The target is an ArsR-family transcriptional regulator from Shewanella, and the binder is a nanobody.

Target sequence: MKATTAQIQTQAQAQTHTQSQQRLNNRAALLKALAHPTRLWLVEQLEHQERCVCELTDGVDADISTVSKHLALLRQAGIVASRRVGKQIYYRLETPCLLGMLSCIETALAQSPGCCAKSLAAKTDKAKAIQSVR

Starting nanobody: DVQLVESGGGVVQPGGSLRLSCVASGYIDRSFIFGWYRQAPGKEREKVAHIEDEEFIYYADSAKGRFTISRDESKNTVYLQMNSLRPEDTAAYYCRAFDLSRRRSYWGQGTLVTVSS

Folding the sequences together gives this model.
């Protein structure tokens, strides 16, 4: 028995609404997890390789329990993942593009309005190239 | 550079209270971690507490329940409220500021706390 058009539309509308609510909540949760200097520093330490919690704590004036709390917040947001190797817990960055995103934003903020002009110029060049093919 | 000046030490009877202050000057931002350490004569320096912000505070076992660390960003000041003081709390108390971005520590010259009858 095939679903009716109204049933298909209702399911599609409910799915779209739920996805929109989850998108904003997920984005907010991601940003909240990054909104701390220590957590941003931890992400930077994991950029190129995974590290155990002891390595992440070494040389920082913070107890391992405090560092572990920060890592748990990053893990709950999906930014890092952990795995146990013997008696140690290793962390890795699951979202390697995050630091690039921050760099992009920082570049844009440093160029007022040069960043906007640079972006528009790139779009104009692409449009001109398409026209030239014709 | 960061400079730290501690104050509030003194002589107090067992069971008494003292509030230590650490005033920071120079460049300070939210990536700094502040802590209190102490060193009794003939003993190694030990951490008492550290604070990043109101959500991330640590106390050593010897301090839990008796000491409270707090940070006033508007005054660039870190406090250690010490209650129910015991003779074994007698030590020089040092403020530490740790610049997370540069992985660099700054220390004050210390303030002496003496708990004796």
């Amino acid at each position: 028995m095939k679903a009716t058009t109204a049933q298909i539309q209702t399911q599609a509308q409910a799915q779209t609404h739920t996805q929109s609510q989850q998108r904003l909540n997920n984005r907010a949760a991601l940003l909240k997890a990054l909104a701390h200097p220590t957590r941003l520093w931890l992400v930077e330490q994991l950029e190129h390789q995974e590290r155990c919690v002891c390595e992440l704590t070494d040389g920082v004036d913070a107890d391992i329990s405090t560092v572990s709390k920060h890592l748990a917040l990053l893990r709950q947001a999906g930014i890092v993942a952990s795995r146990r190797v013997g008696k140690q817990i290793y962390y890795r960055l699951e979202t390697p593009c995050l630091l690039g995103m921050l760099s992009c934003i920082e570049t844009a903020l440093a160029q007022s309005p040069g960043c906007c002009a640079k972006s528009l110029a790139a779009k104009t060049d692409k449009a001109k190239a398409i026209q030239s093919v014709r | 550079d960061v400079q730290l000046v501690e104050s509030g030490g003194g002589v107090v009877q067992p069971g008494g209270s003292l509030r230590l202050s650490c005033v920071a000057s120079g460049y300070i931002d939210r990536s700094f971690i502040f802590g209190w350490y102490r060193q009794a004569p003939g003993k190694e320096r030990e951490k008492v507490a550290h604070i990043e912000d109101e959500e991330f505070i640590y106390y050593a076992d010897s301090a839990k329940g008796r000491f409270t660390i707090s940070r006033d960003e508007s005054k660039n000041t870190v406090y250690l409220q010490m209650n129910s003081l015991r003779p074994e709390d007698t030590a020089a108390y040092y403020c530490r500021a740790f610049d997370l971005s540069r992985r660099r520590s700054y220390w004050g010259q210390g303030t002496l706390v003496t708990v004796s009858s």

The site on the target spans H36 and the helical residues P37 to W41, an acidic stretch from G59 to D63 that runs into a loop, and a helix bearing T66, K69 and H70. Numbering is sequential along each chain, rather than by an antibody scheme. At the start, the nanobody's CDR2 lies against the target's H36, D63, T66 and H70, while CDR3 covers T38, W41, V60 and D61. All structures and outcomes here are computational predictions assessed at the interface, not measurements.

## Trial 1: F98→H

The CDR3 edit F98→H leaves predicted affinity about the same. Phenylalanine rests on the target's V60 and D61; histidine gives up V60 but hydrogen-bonds to the G59 backbone. The binder gains contacts with the target's V60 and W41 elsewhere, while its framework residues Y37 and K47 let go of D61. These changes may cancel, and the starting design remains the current lead.

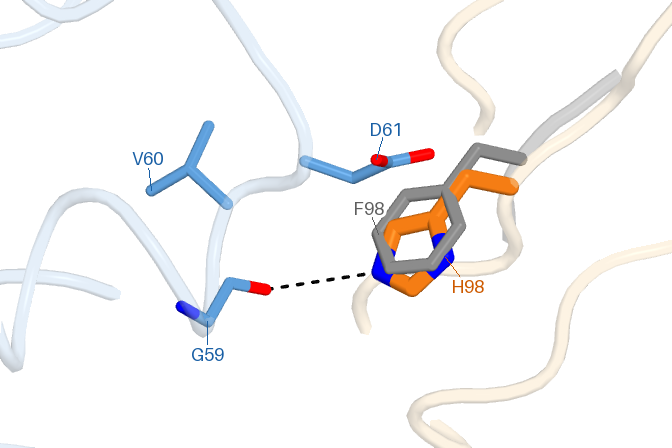
F98→H, with the old side chain in gray, the new one in orange and the target's G59, V60 and D61 in blue. Here and below, any dashes link polar atoms that lie close in one sampled model; the text follows the consensus of the predictions, so the two can differ.

## Trial 2: Y58→W

With Y58→W in CDR2, predicted affinity is higher. Tyrosine only leans against the target's D63, whereas tryptophan also hydrogen-bonds to it. The indole NH probably offers this acidic residue a better-placed donor, and the edit is carried forward.

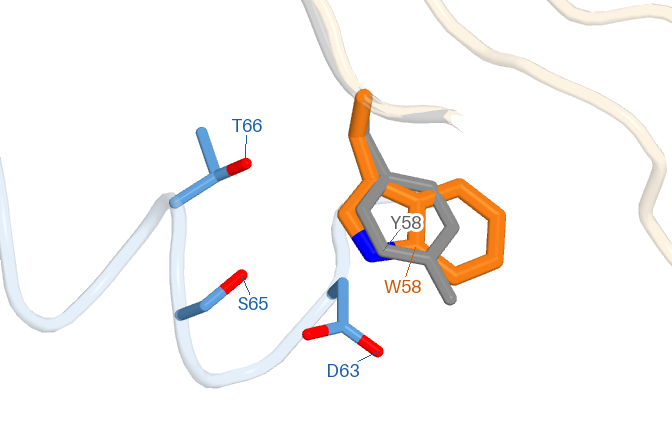
Y58→W beside the target's D63, S65 and T66.

## Trial 3: L100→F

L100→F, in CDR3, is predicted to be very harmful. Leucine nestles against the target's T38 and W41, but with phenylalanine the complex cannot be modelled reliably. The larger, rigid ring may not fit there.

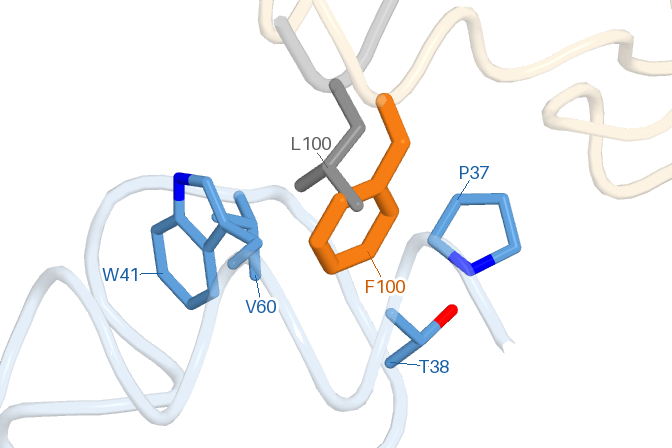
L100→F with the target's P37, T38, W41 and V60.

## Trial 4: H50→I

Predicted affinity is much lower after H50→I in CDR2. Histidine touches the target's A62 and T66 and hydrogen-bonds to the D63 backbone. Isoleucine holds no lasting contact, and the salt bridge from the binder's K47 to the target's D61 also goes. A branched hydrocarbon seems a poor substitute for a flat, polar ring against this loop.

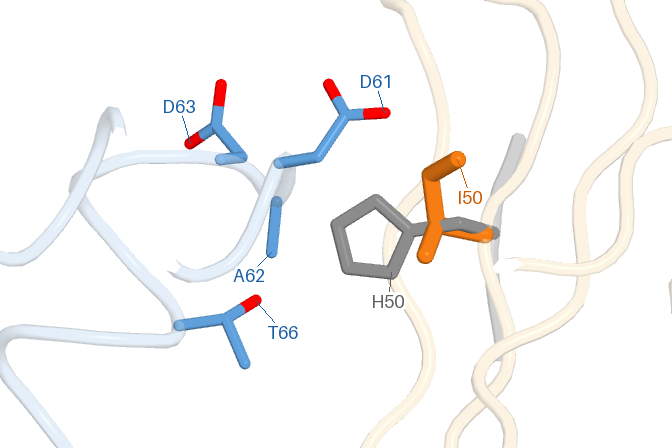
H50→I near the target's D61, A62, D63 and T66.

## Trial 5: F98→H

Repeated alongside the binder's W58, F98→H is predicted to be harmless but brings no gain. Histidine again trades contact with the target's V60 for a bond to the G59 backbone. The binder's L100 backbone gains a bond to the target's W41, but its Y37 loses one to D61. The current lead stands.

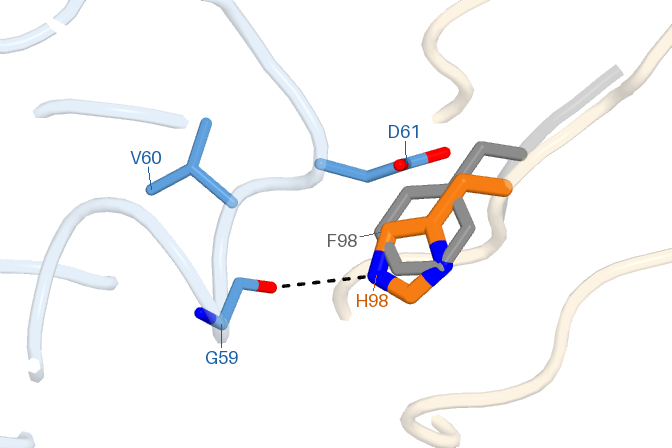
F98→H next to the target's G59, V60 and D61.

## Trial 6: E52→K

The CDR2 charge reversal E52→K sharply lowers predicted affinity. Glutamate sits against the target's H36 and H70 and hydrogen-bonds to T38 and H70; lysine yields no trustworthy binding arrangement. It is longer and cannot accept hydrogen bonds, so it probably mismatches this polar cluster.

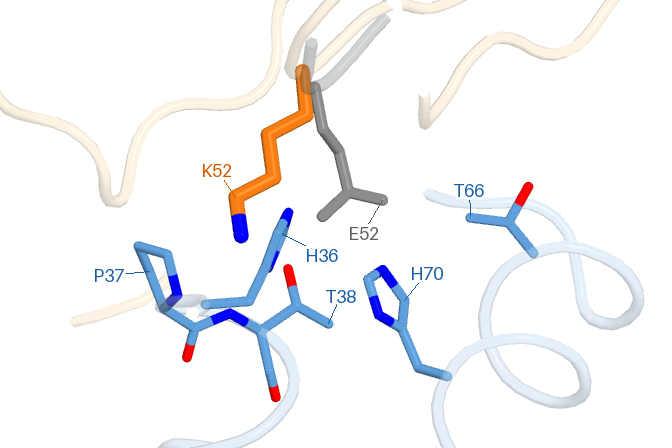
E52→K, overlaid on the earlier design's pose, with the target's H36, T38, T66 and H70.

## Trial 7: R103→Q

R103→Q in CDR3 is predicted to be helpful. Arginine only grazes the target's W41, D58 and G59. The shorter glutamine settles against W41 and hydrogen-bonds to the G59 backbone, and the binder's F98 now reaches G59 too. A well-seated amide appears to be worth more than a loosely held charge, and Q103 joins the current lead.

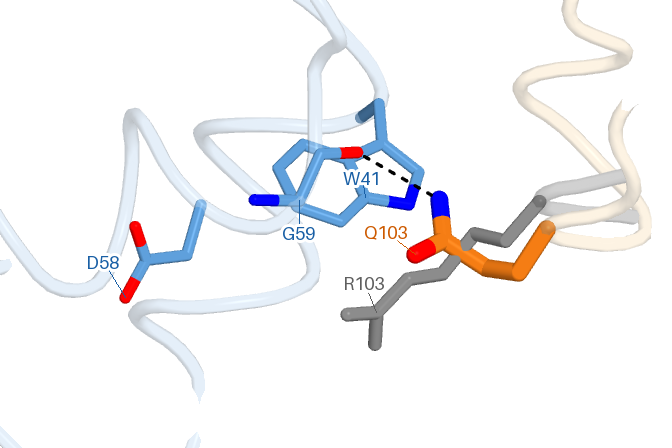
R103→Q beside the target's W41, D58 and G59.

## Trial 8: F34→M

Predicted affinity is essentially unchanged by F34→M in CDR1. Neither side chain engages the target consistently, and methionine presumably fills a similar hydrophobic role within the nanobody. The edit is not kept.

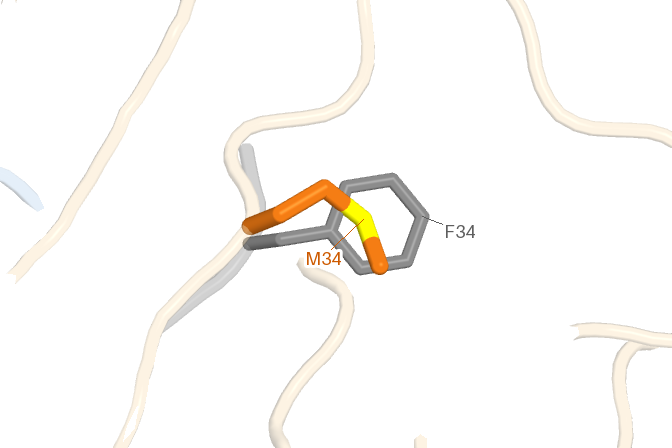
F34→M, with no target residue close enough to be drawn.

## Trial 9: W58→Y and F98→Y

Together, W58→Y in CDR2 and F98→Y in CDR3 give lower predicted affinity. The binder's position 58 loses its hydrogen bond to the target's D63. Its Y98 keeps contact with the target's V60 and D61 and bonds to the G59 backbone, but the framework's links to D61 disappear. Undoing trial 2 plausibly contributes, though the two effects cannot be separated.

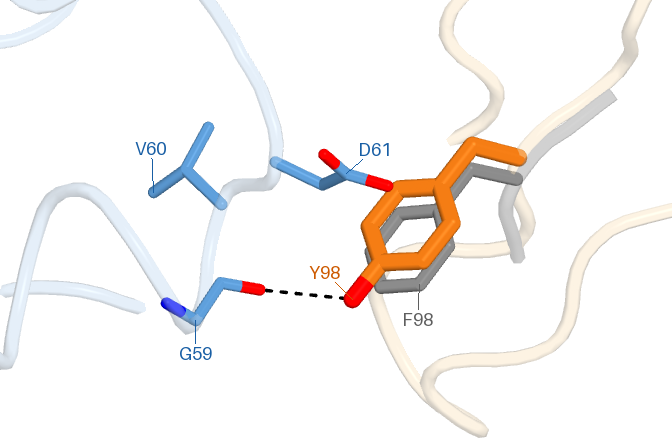
F98→Y with the target's G59, V60 and D61.

## Trial 10: D53→H

D53→H, in CDR2, is predicted to be harmful. Aspartate hydrogen-bonds to the target's H36 through its side chain. Histidine bonds through its backbone instead and leans on the target's P37, which the binder's S31 no longer touches. A carboxylate is probably the better partner for that target histidine, and D53 stays.

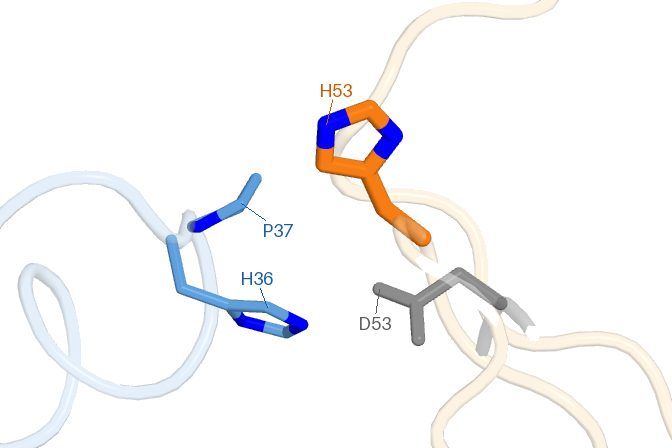
D53→H near the target's H36 and P37.

## Trial 11: F98→D

With F98→D in CDR3, predicted affinity is far lower. Phenylalanine covers the target's G59, V60 and D61, while the aspartate variant cannot be placed with confidence. Removing the ring and putting a negative charge beside the target's D61 are both likely costs.

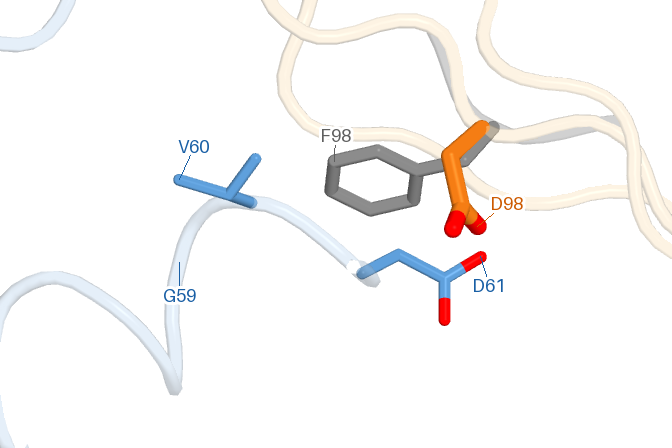
F98→D, overlaid on the earlier design's pose, with the target's G59, V60 and D61.

## Trial 12: R30→K

R30→K in CDR1 is predicted to be neutral. Both side chains are positive and merely brush the target's P37, so little changes at this edge of the interface. The current lead keeps its arginine.

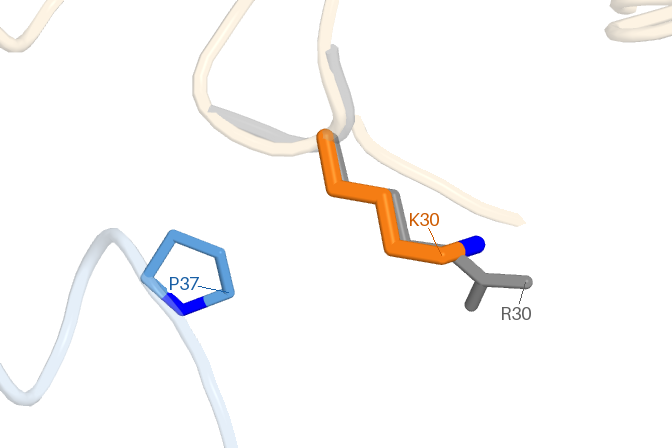
R30→K beside the target's P37.

## Trial 13: E52→W

The CDR2 edit E52→W is predicted to be severely harmful. It removes the carboxylate that bonds to the target's T38 and H70, and no dependable model of the complex emerges. Taken with the lysine result, this suggests a need for a modestly sized hydrogen-bond acceptor.

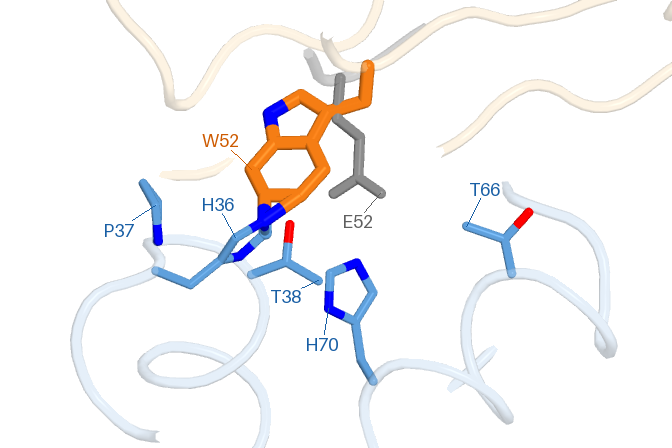
E52→W among the target's H36, T38, T66 and H70.

## Trial 14: F98→H and S101→Q

Pairing F98→H with S101→Q in CDR3 gives higher predicted affinity, and both edits enter the current lead. Histidine leaves the target's V60, stays on D61 and bonds to the G59 backbone. The binder's L100 backbone gains a bond to the target's W41, while its Y37 and K47 release D61.

Neither serine nor glutamine at binder position 101 makes a stable contact, and F98→H alone was neutral twice, so the contacts do not fully explain the gain. It could involve Q101, or the Q103 acquired since those trials; neither new edit can take sole credit.

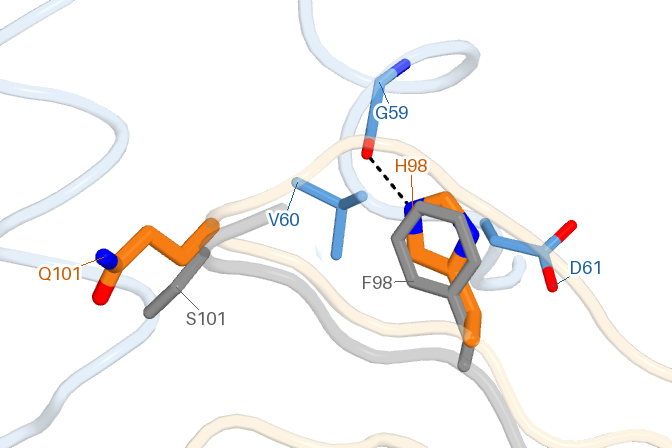
F98→H and S101→Q with the target's G59, V60 and D61.

## Trial 15: H50→Q and E52→Q

Predicted affinity drops steeply when H50→Q and E52→Q are combined in CDR2. The binder's Q50 bonds to the target's T66 and A62 backbone in place of the D63 backbone. Its Q52 still bonds to T38 and H70 but no longer lies snugly against the target's two histidines. The nanobody shifts, its F56 leaving the target's H36 and its W58 losing the bond to D63. Hydrogen bonding alone seems insufficient: the ring, the charge or both may set the position of CDR2.

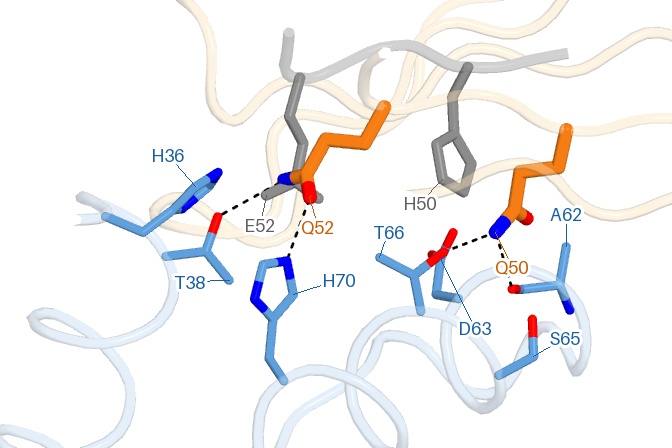
H50→Q and E52→Q with the target's H36, T38, A62, D63, T66 and H70.

## Trial 16: L100→R

L100→R in CDR3 is predicted to be strongly harmful. Arginine retains leucine's contacts with the target's T38, W41 and V60 and even adds a hydrogen bond to T38, although the binder's Q103 comes off W41. The contacts hardly account for so large a loss. Burying a charge on a mostly nonpolar patch may be costly and, as with phenylalanine, the extra size may not fit.

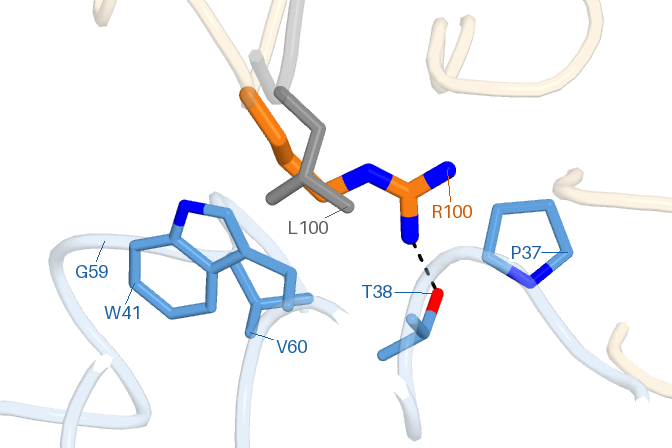
L100→R beside the target's T38, W41 and V60.

## The final design

The best design is the one from trial 14, carrying Y58→W, F98→H, S101→Q and R103→Q. Its predicted affinity is much higher than the starting nanobody's, and its interface is modelled with confidence.

Final sequence: DVQLVESGGGVVQPGGSLRLSCVASGYIDRSFIFGWYRQAPGKEREKVAHIEDEEFIWYADSAKGRFTISRDESKNTVYLQMNSLRPEDTAAYYCRAHDLQRQRSYWGQGTLVTVSS

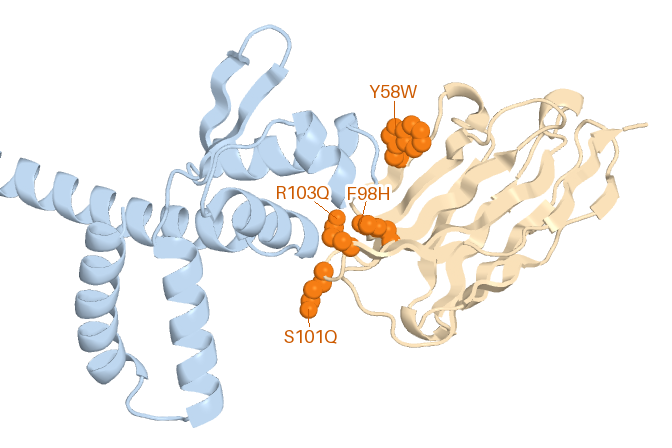
The final complex, with the target in pale blue, the binder in pale orange and side chains that differ from the start as orange spheres.

## What this target wants

In CDR2, the predictions favor precise polar pairing: H50 against the target's A62, D63 and T66, E52 at its T38 and H70, and D53 at its H36. Aromatic residues complete this face, with the binder's F56 lying on the target's H36, K69 and H70, and its W58 donating a hydrogen bond to D63.

In CDR3, they favor a compact, aliphatic L100 on the target's T38, W41 and V60, and a neutral Q103 reaching W41 and the G59 backbone, while the binder's R96 keeps a salt bridge to D61. Binder position 98 suits a ring, with histidine coming out ahead only in the company of Q101 and Q103. The framework's links to the target's D61 appear dispensable, and conservative CDR1 edits make little difference.

The predictions argue against a bulkier or charged residue at binder position 100, an acid at 98, and replacing H50, E52 or D53, even when the substitute can still form hydrogen bonds.